Side-chain replacements in a nanobody designed against a Streptomyces kinase

The target was a serine/threonine protein kinase from an unclassified Streptomyces, possibly a single domain of it.

Target sequence: MRLRRPASTAAAAVAIAAATALAASPAHAAEQWITFSYESPSGGWGYSTVTTGTSLKQLTCDQGTPDGLRTVSHLTMPNGNVHTLHASQGSGKCIDGSYSPMRGTYTLRVCLRNGAYGTDRHCDQNTFQY

Starting nanobody, numbered sequentially along the chain: QVQLQESGGGSVQPGGSLTLSCAASGYTENIDFMGWFRQAPGKENEGVAAIRYDDDSTTYADSVKGRFTISRDNAKDTVYLRMNSLKPEDTAIYYCASAVYEEDYGGYKLYWGQGTQVTVSS

Predicted starting complex, target first:
């Protein structure tokens, strides 16, 4: 699921989670963390979310760019491992990964990049505890 | 902690216009962005437009550029999505979303509204 509520969330968030024959209460709802990368004013944008639950889902979506840039996310796990996803299949397309959760500090960084080996641009990042 | 309420959805014919509103209430001082996402039947959720609170910069999905405009009323914690030249493929549930800094977790958490239906049919 998606996402918090209403989402039944699920949907996009996709069947995953949260939502469910069992009613999710606020204390048990999956949480989502987000980082954006965008090129102002006329550029493209992309984002990545991390949804918590029995597994950690990293979703990375490209929402388009005139220059054909891809959206790249880097999820740094508390143990230092980094999961990198490239949303490179065009506007409105996403890619995901799922991982075992662990306690500690996560960093979710999102950039736009020209090609797989290009320079990261317009990076922003979000840190959170789990 | 933050509640989002959408309004303005409805049915229109192709080429028509609608404006969606999203009012934020509750603990709104730590909002980083507000934006619109949509989900059409059988499709994944798609980001449509977003506006950052620190500099009012805006972003749009390619599929809506030139037709949709996001704007913000700072005095009311309300964002608008003006949708012109609507097409059948714009039919979806539109959700307002906001990223809010949560000091207990040290990061930006995503909050969603309940959604409002937009239907474009001939």
């Amino acid at each position: 699921m998606r996402l918090r509520r209403p989402a039944s969330t699920a949907a996009a968030a996709v069947a995953i989670a949260a939502a469910t024959a069992l009613a999710a209460s606020p204390a048990h709802a999956a949480e989502q963390w987000i980082t954006f990368s965008y090129e102002s004013p006329s550029g493209g944008w992309g984002y990545s979310t991390v949804t918590t639950g029995t597994s950690l889902k990293q979703l990375t979506c490209d929402q388009g760019t005139p220059d054909g840039l891809r959206t790249v996310s880097h999820l740094t796990m508390p143990n230092g491992n980094v999961h990198t996803l490239h949303a490179s299949q065009g506007s409105g397309k996403c890619i995901d990964g799922s991982y075992s959760p662990m306690r500690g500090t996560y960093t979710l960084r999102v950039c736009l990049r020209n090609g797989a080996y290009g320079t990261d641009r317009h990076c922003d990042q979000n840190t959170f505890q789990y | 902690q933050v509640q989002l309420q959408e309004s303005g959805g409805g049915s229109v014919q192709p080429g028509g216009s609608l404006t969606l509103s999203c009012a934020a209430s509750g603990y709104t001082e730590n909002i980083d962005f507000m934006g619109w996402f949509r989900q059409a039947p059988g499709k994944e959720n798609e980001g449509v437009a977003a506006i950052r609170y620190d500099d009012d910069s805006t972003t749009y999905a390619d599929s809506v550029k030139g037709r949709f405009t996001i704007s913000r009323d700072n005095a009311k914690d309300t964002v608008y999505l003006r949708m012109n030249s609507l097409k059948p493929e714009d039919t979806a549930i539109y959700y307002c979303a906001s990223a809010v800094y949560e000091e207990d977790y040290g990061g930006y958490k995503l909050y969603w509204g309940q959604g409002t239906q937009v239907t474009v049919s001939s």

All structures, and every verdict on whether a replacement helped or hurt binding, were computed rather than measured.

The first candidate, with methionine in place of both Phe33 and Leu110, was predicted to impair binding. In the starting nanobody, Phe33 of CDR1 rested on target Ile34 and Phe36, while Leu110 of CDR3 lay against target Gln32 and Ile34 and paired its backbone with Gln32. The candidate could not be placed reliably, leaving its contacts unknown.

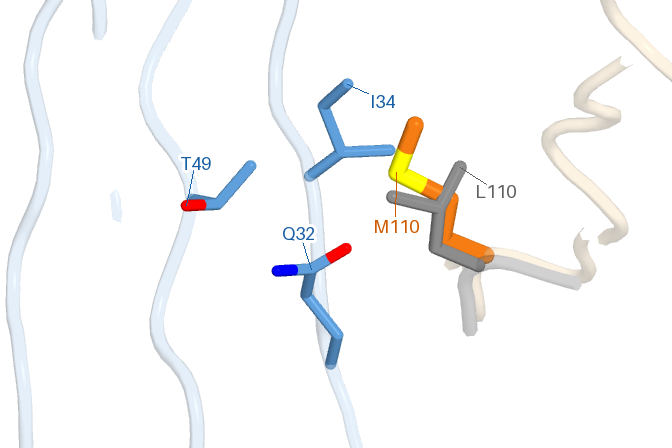
Methionine (orange) in place of Leu110 (gray), with target Gln32, Ile34 and Thr49 in blue. The close-ups each come from a single predicted structure, whose polar contacts are dashed; the description keeps to bonds found in a majority of the models.

Valine in place of both Ala50 and Gly107 was predicted to destabilize the complex greatly. Ala50 had contacted target Phe36, and Gly107 had grazed target Trp33 and Asn126 to Phe128. No dependable structure emerged, so crowding by a branched side chain remained only a possibility.

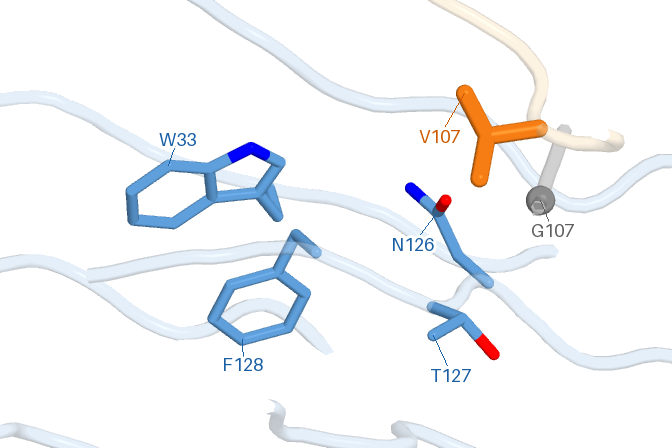
Valine in place of Gly107, with target Trp33, Asn126, Thr127 and Phe128.

Lysine in place of Asp32, with serine in place of Ala99, was predicted to improve binding, and both were carried forward. Asp32 had no stable partner, whereas the lysine formed a salt bridge with target Asp124 as the nanobody shifted. Position 99 only brushed target Ile34 before and after. The charge reversal was the likelier cause, although it was not tested alone.

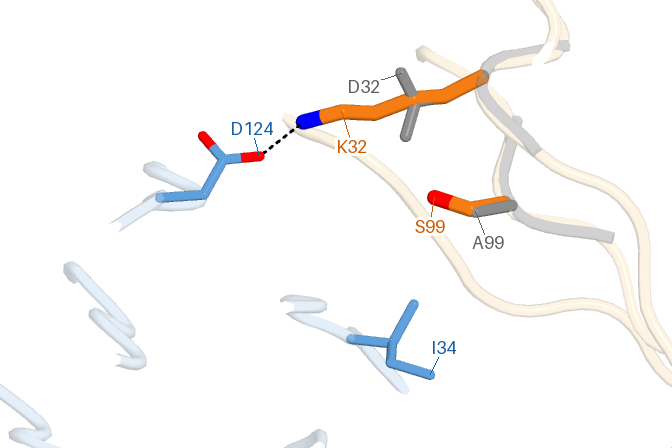
Lysine in place of Asp32 and serine in place of Ala99, with target Ile34 and Asp124.

Glycine in place of both Asn30 and Asp56, with aspartate in place of Glu102, was predicted to stabilize the complex, and this became the best design so far. None of these positions held a lasting target contact before or after, so direct interactions did not explain the gain. Elsewhere, binder Tyr108 acquired a backbone hydrogen bond with target Ile34, perhaps through an adjustment of the loop.

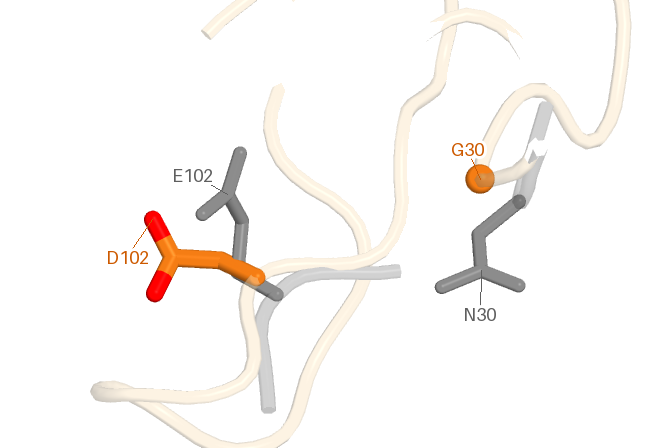
Aspartate in place of Glu102 and glycine in place of Asn30, with no target residue near enough to draw.

With valine in place of Phe33 and glycine in place of Leu110, binding was predicted to be severely impaired. The candidate had no trustworthy placement. Both original side chains had covered target Ile34, and shrinking them together probably removed much of the hydrophobic contact there.

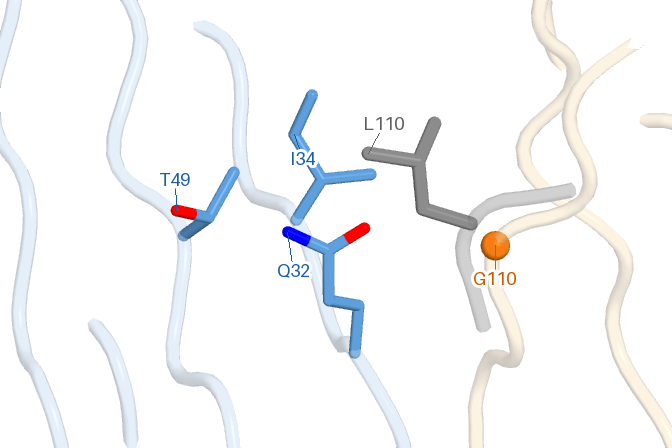
Glycine in place of Leu110, overlaid on the earlier pose, with target Gln32, Ile34 and Thr49.

Threonine in place of Val100 and serine in place of Gly107 were predicted to destabilize the complex strongly. Position 100 stayed out of steady contact. Unlike the lightly touching glycine, Ser107 hydrogen-bonded to target Trp33 and leaned on target Phe128. However, binder Tyr105 exchanged its backbone pairing with target Gln129 for contacts with target Glu31, and binder Arg52 let go of target Tyr38. The added contacts apparently did not compensate for those lost.

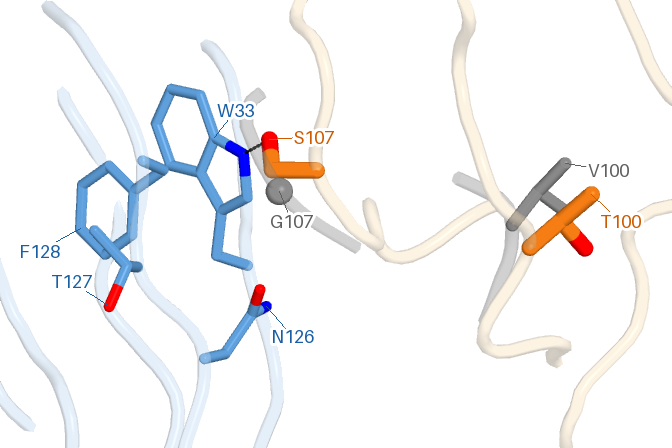
Serine in place of Gly107 and threonine in place of Val100, with target Trp33, Asn126, Thr127 and Phe128.

A candidate with valine in place of both Tyr108 and Leu110 was predicted to impair binding greatly. Val108 still touched target Asn126 and paired with target Thr127, but lacked the tyrosine's backbone bonds to target Ile34 and Asn126. Val110 lay on target Trp33 and Ile34 without the backbone bond to Gln32, and the salt bridge from binder Lys32 also disappeared. CDR3 seemed to have lost its alignment with the target strand.

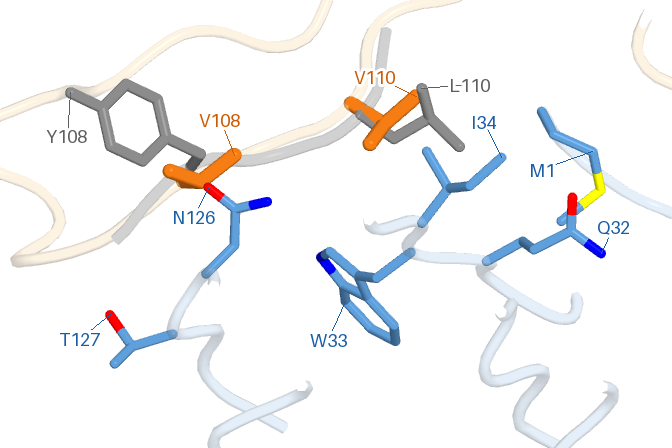
Valine in place of Tyr108 and Leu110, with the earlier binder overlaid on the new pose near target Gln32, Trp33, Ile34, Asn126 and Thr127.

Asparagine in place of Phe33, combined with phenylalanine in place of Leu110, was predicted to destabilize the complex severely. No reliable arrangement was found. A small polar amide plausibly suited target Ile34 and Phe36 poorly, and a rigid ring may not have fitted where the leucine had sat.

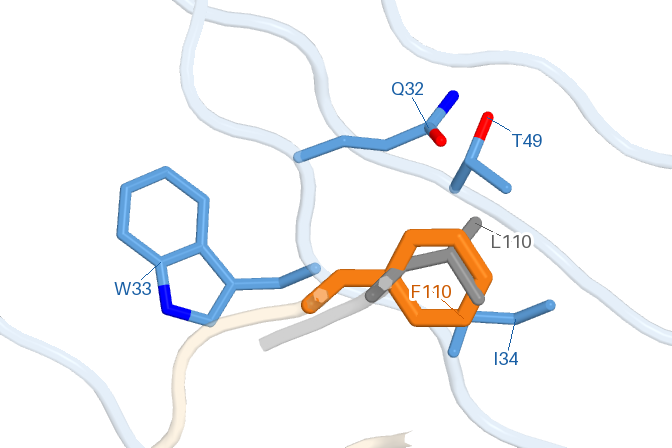
Phenylalanine in place of Leu110, with target Gln32, Trp33, Ile34 and Thr49.

Lysine in place of Thr59, serine in place of Tyr108 and leucine in place of Lys109 were together predicted to impair binding sharply. In a shifted pose, position 59 kept target Trp45 but lost target Tyr38, and Ser108 made only glancing contacts where the tyrosine had formed backbone bonds. Leu109 still met target Trp33 but, being uncharged, could not retain the salt bridge to target Glu31.

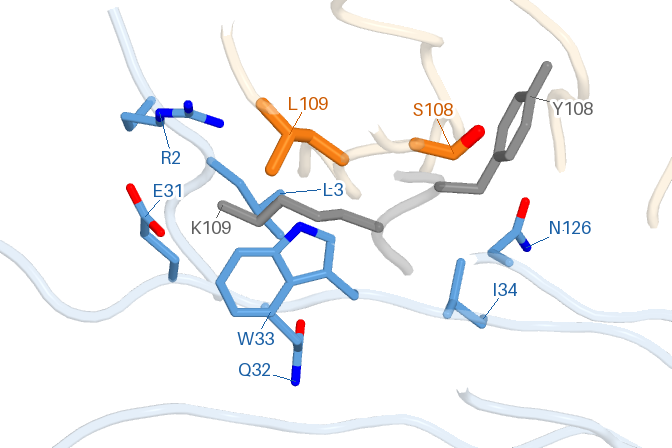
Serine in place of Tyr108 and leucine in place of Lys109, near target Glu31, Trp33, Ile34 and Asn126.

Phenylalanine in place of Ala50, with serine in place of Asp54, was predicted to stabilize the complex, and both were kept. The alanine had by now scarcely reached target Phe36, whereas the new ring lay against both Phe36 and Trp45 of the target. Position 54 had no regular partner in either form. Covering this aromatic patch presumably outweighed the accompanying shift, which parted binder Phe33 from target Ile34 and binder Gly47 from target Gln63.

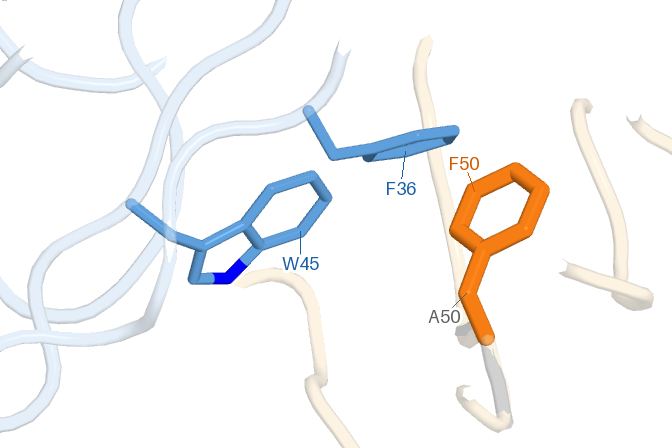
Phenylalanine in place of Ala50, with the earlier binder overlaid on the new pose beside target Phe36 and Trp45.

Aspartate in place of Glu29, alanine in place of Phe50 and leucine in place of Lys109 were predicted to destabilize the complex greatly. Position 29 made no steady contact either way. Ala50 gave up target Trp45, and Leu109 stayed against target Glu31 and Trp33 without the salt bridge. The nanobody also moved, and its Tyr108 lost the bond to target Ile34. Any of these losses could have contributed.

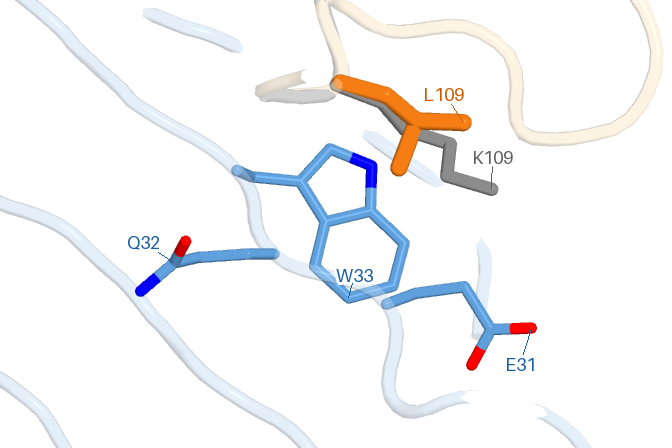
Leucine in place of Lys109, with target Glu31, Gln32 and Trp33.

With histidine in place of Arg52 and alanine in place of Gly107, binding was predicted to be impaired. Arg52 had hydrogen-bonded to target Ser37 and Tyr38 and formed a salt bridge with target Asp124; the shorter histidine merely rested on target Phe36 and Tyr38. Ala107 touched target Phe128 but lost the glycine's backbone pairing with target Thr127. Neighbouring CDR3 backbone bonds broke as the pose shifted, suggesting little room for even a methyl group.

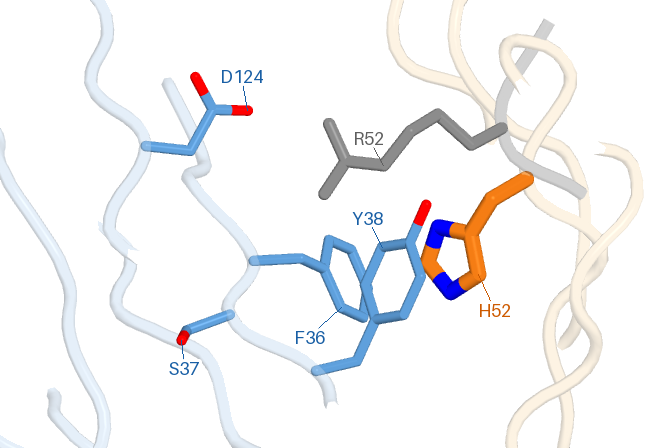
Histidine in place of Arg52, with target Phe36, Ser37, Tyr38 and Asp124.

Tyrosine in place of Phe33 and tryptophan in place of Arg52 were predicted to destabilize the complex. Tyr33 preserved the contact with target Phe36. Trp52 lay on target Phe36 and Tyr38 but supplied none of the arginine's polar bonds. Its bulk may also have driven the shift in which binder Tyr108 lost its bond to target Ile34.

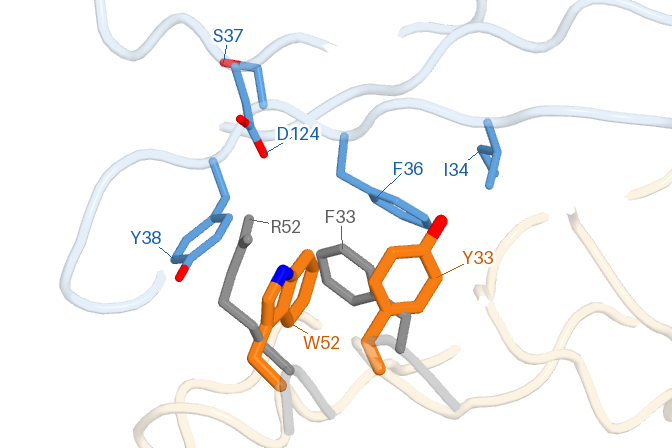
Tryptophan in place of Arg52 and tyrosine in place of Phe33, near target Phe36, Ser37, Tyr38 and Asp124.

Asparagine in place of Lys32, together with tyrosine in place of Leu110, was predicted to impair binding severely. The complex could not be modelled with confidence. A neutral asparagine could not sustain the salt bridge to target Asp124, and tyrosine may have been too large for the site at target Gln32 and Ile34.

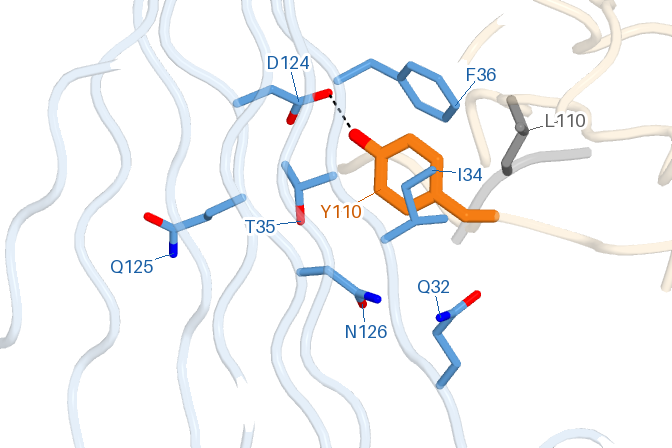
Tyrosine in place of Leu110, with target residues including Gln32, Ile34, Phe36 and Asp124.

Tyrosine in place of Phe33 and arginine in place of Tyr105 were predicted to improve binding, and both entered the best design so far. Position 33 stayed on target Phe36 despite a shift in pose. Arg105 retained the tyrosine's contact with target Trp33 and backbone pairing with target Gln129, while adding a salt bridge to target Glu31 and further packing and hydrogen bonding with Gln129. These gains pointed to the long, positively charged arginine, though its effect was not isolated.

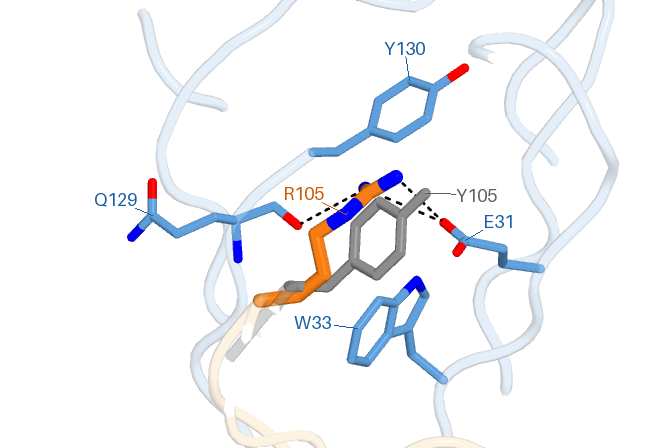
Arginine in place of Tyr105, with target Glu31, Trp33, Gln129 and Tyr130.

A candidate with asparagine in place of Thr58 and histidine in place of Leu110 was predicted to impair binding. Position 58 lost a faint contact with target Glu39, and binder Arg105 lost a hydrogen bond to target Gln129. His110 kept the leucine's contacts and even added a hydrogen bond to target Gln32. The contacts explained little, though a polar ring may suit target Ile34 less well.

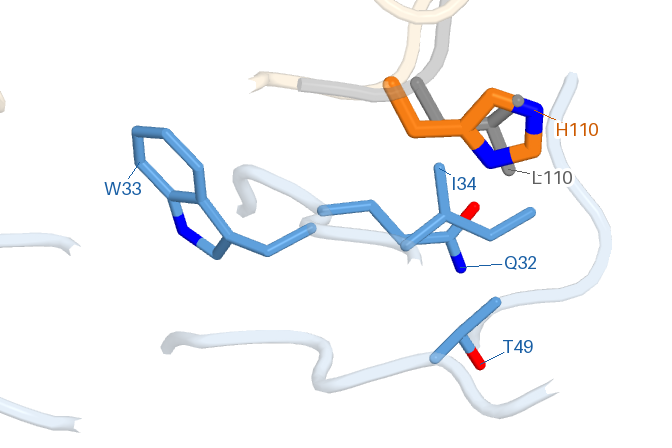
Histidine in place of Leu110, with target Gln32, Trp33, Ile34 and Thr49.

Tryptophan in place of Arg52 and asparagine in place of Tyr108 were predicted to destabilize the complex strongly. Arg52 by then only rested on target Tyr38, and the tryptophan reached target Phe36 as well. Asn108 kept the backbone bond to target Asn126 but lost the packing there and the pairing with target Ile34, suggesting that the tyrosine ring helped position the loop.

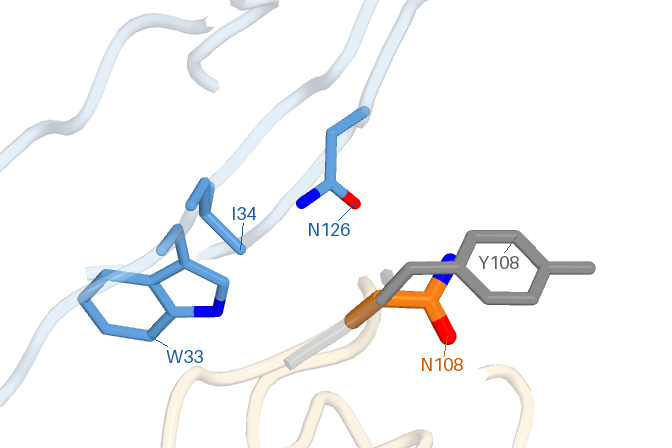
Asparagine in place of Tyr108, with target Trp33, Ile34 and Asn126.

The best design overall carried Gly30, Lys32, Tyr33, Phe50, Ser54, Gly56, Ser99, Asp102 and Arg105. Together these replacements were predicted to improve binding greatly over the start, with a confidently modelled interface.

Final sequence: QVQLQESGGGSVQPGGSLTLSCAASGYTEGIKYMGWFRQAPGKENEGVAFIRYSDGSTTYADSVKGRFTISRDNAKDTVYLRMNSLKPEDTAIYYCASSVYDEDRGGYKLYWGQGTQVTVSS

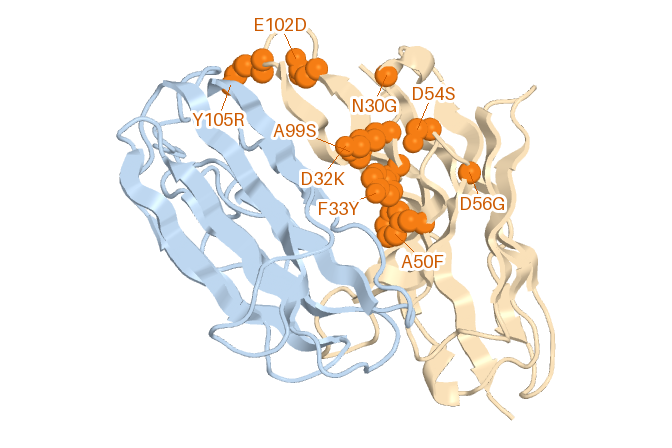
The whole final complex, with the target pale blue, the binder pale orange and side chains that differ from the start as orange spheres.

The predictions favored a CDR3 whose backbone pairs with the target's strands, joining binder positions 105, 107, 108 and 110 to target Gln129, Thr127, Ile34 and Gln32, respectively. Glycine at 107, tyrosine at 108 and leucine at 110 appeared to suit this arrangement best. Also favored were positive side chains facing the target's acids, with Lys32 at target Asp124 and Arg105 and Lys109 at target Glu31, and aromatic rings at binder positions 33 and 50 over the patch formed by target Phe36 and Trp45. Because replacements always came in groups, individual preferences remained inferences. On that basis, the predictions argued against adding a side chain at 107, shrinking 33, 50 or 108, removing the charge at 32 or 109, putting a ring in place of Arg52, or exchanging Leu110.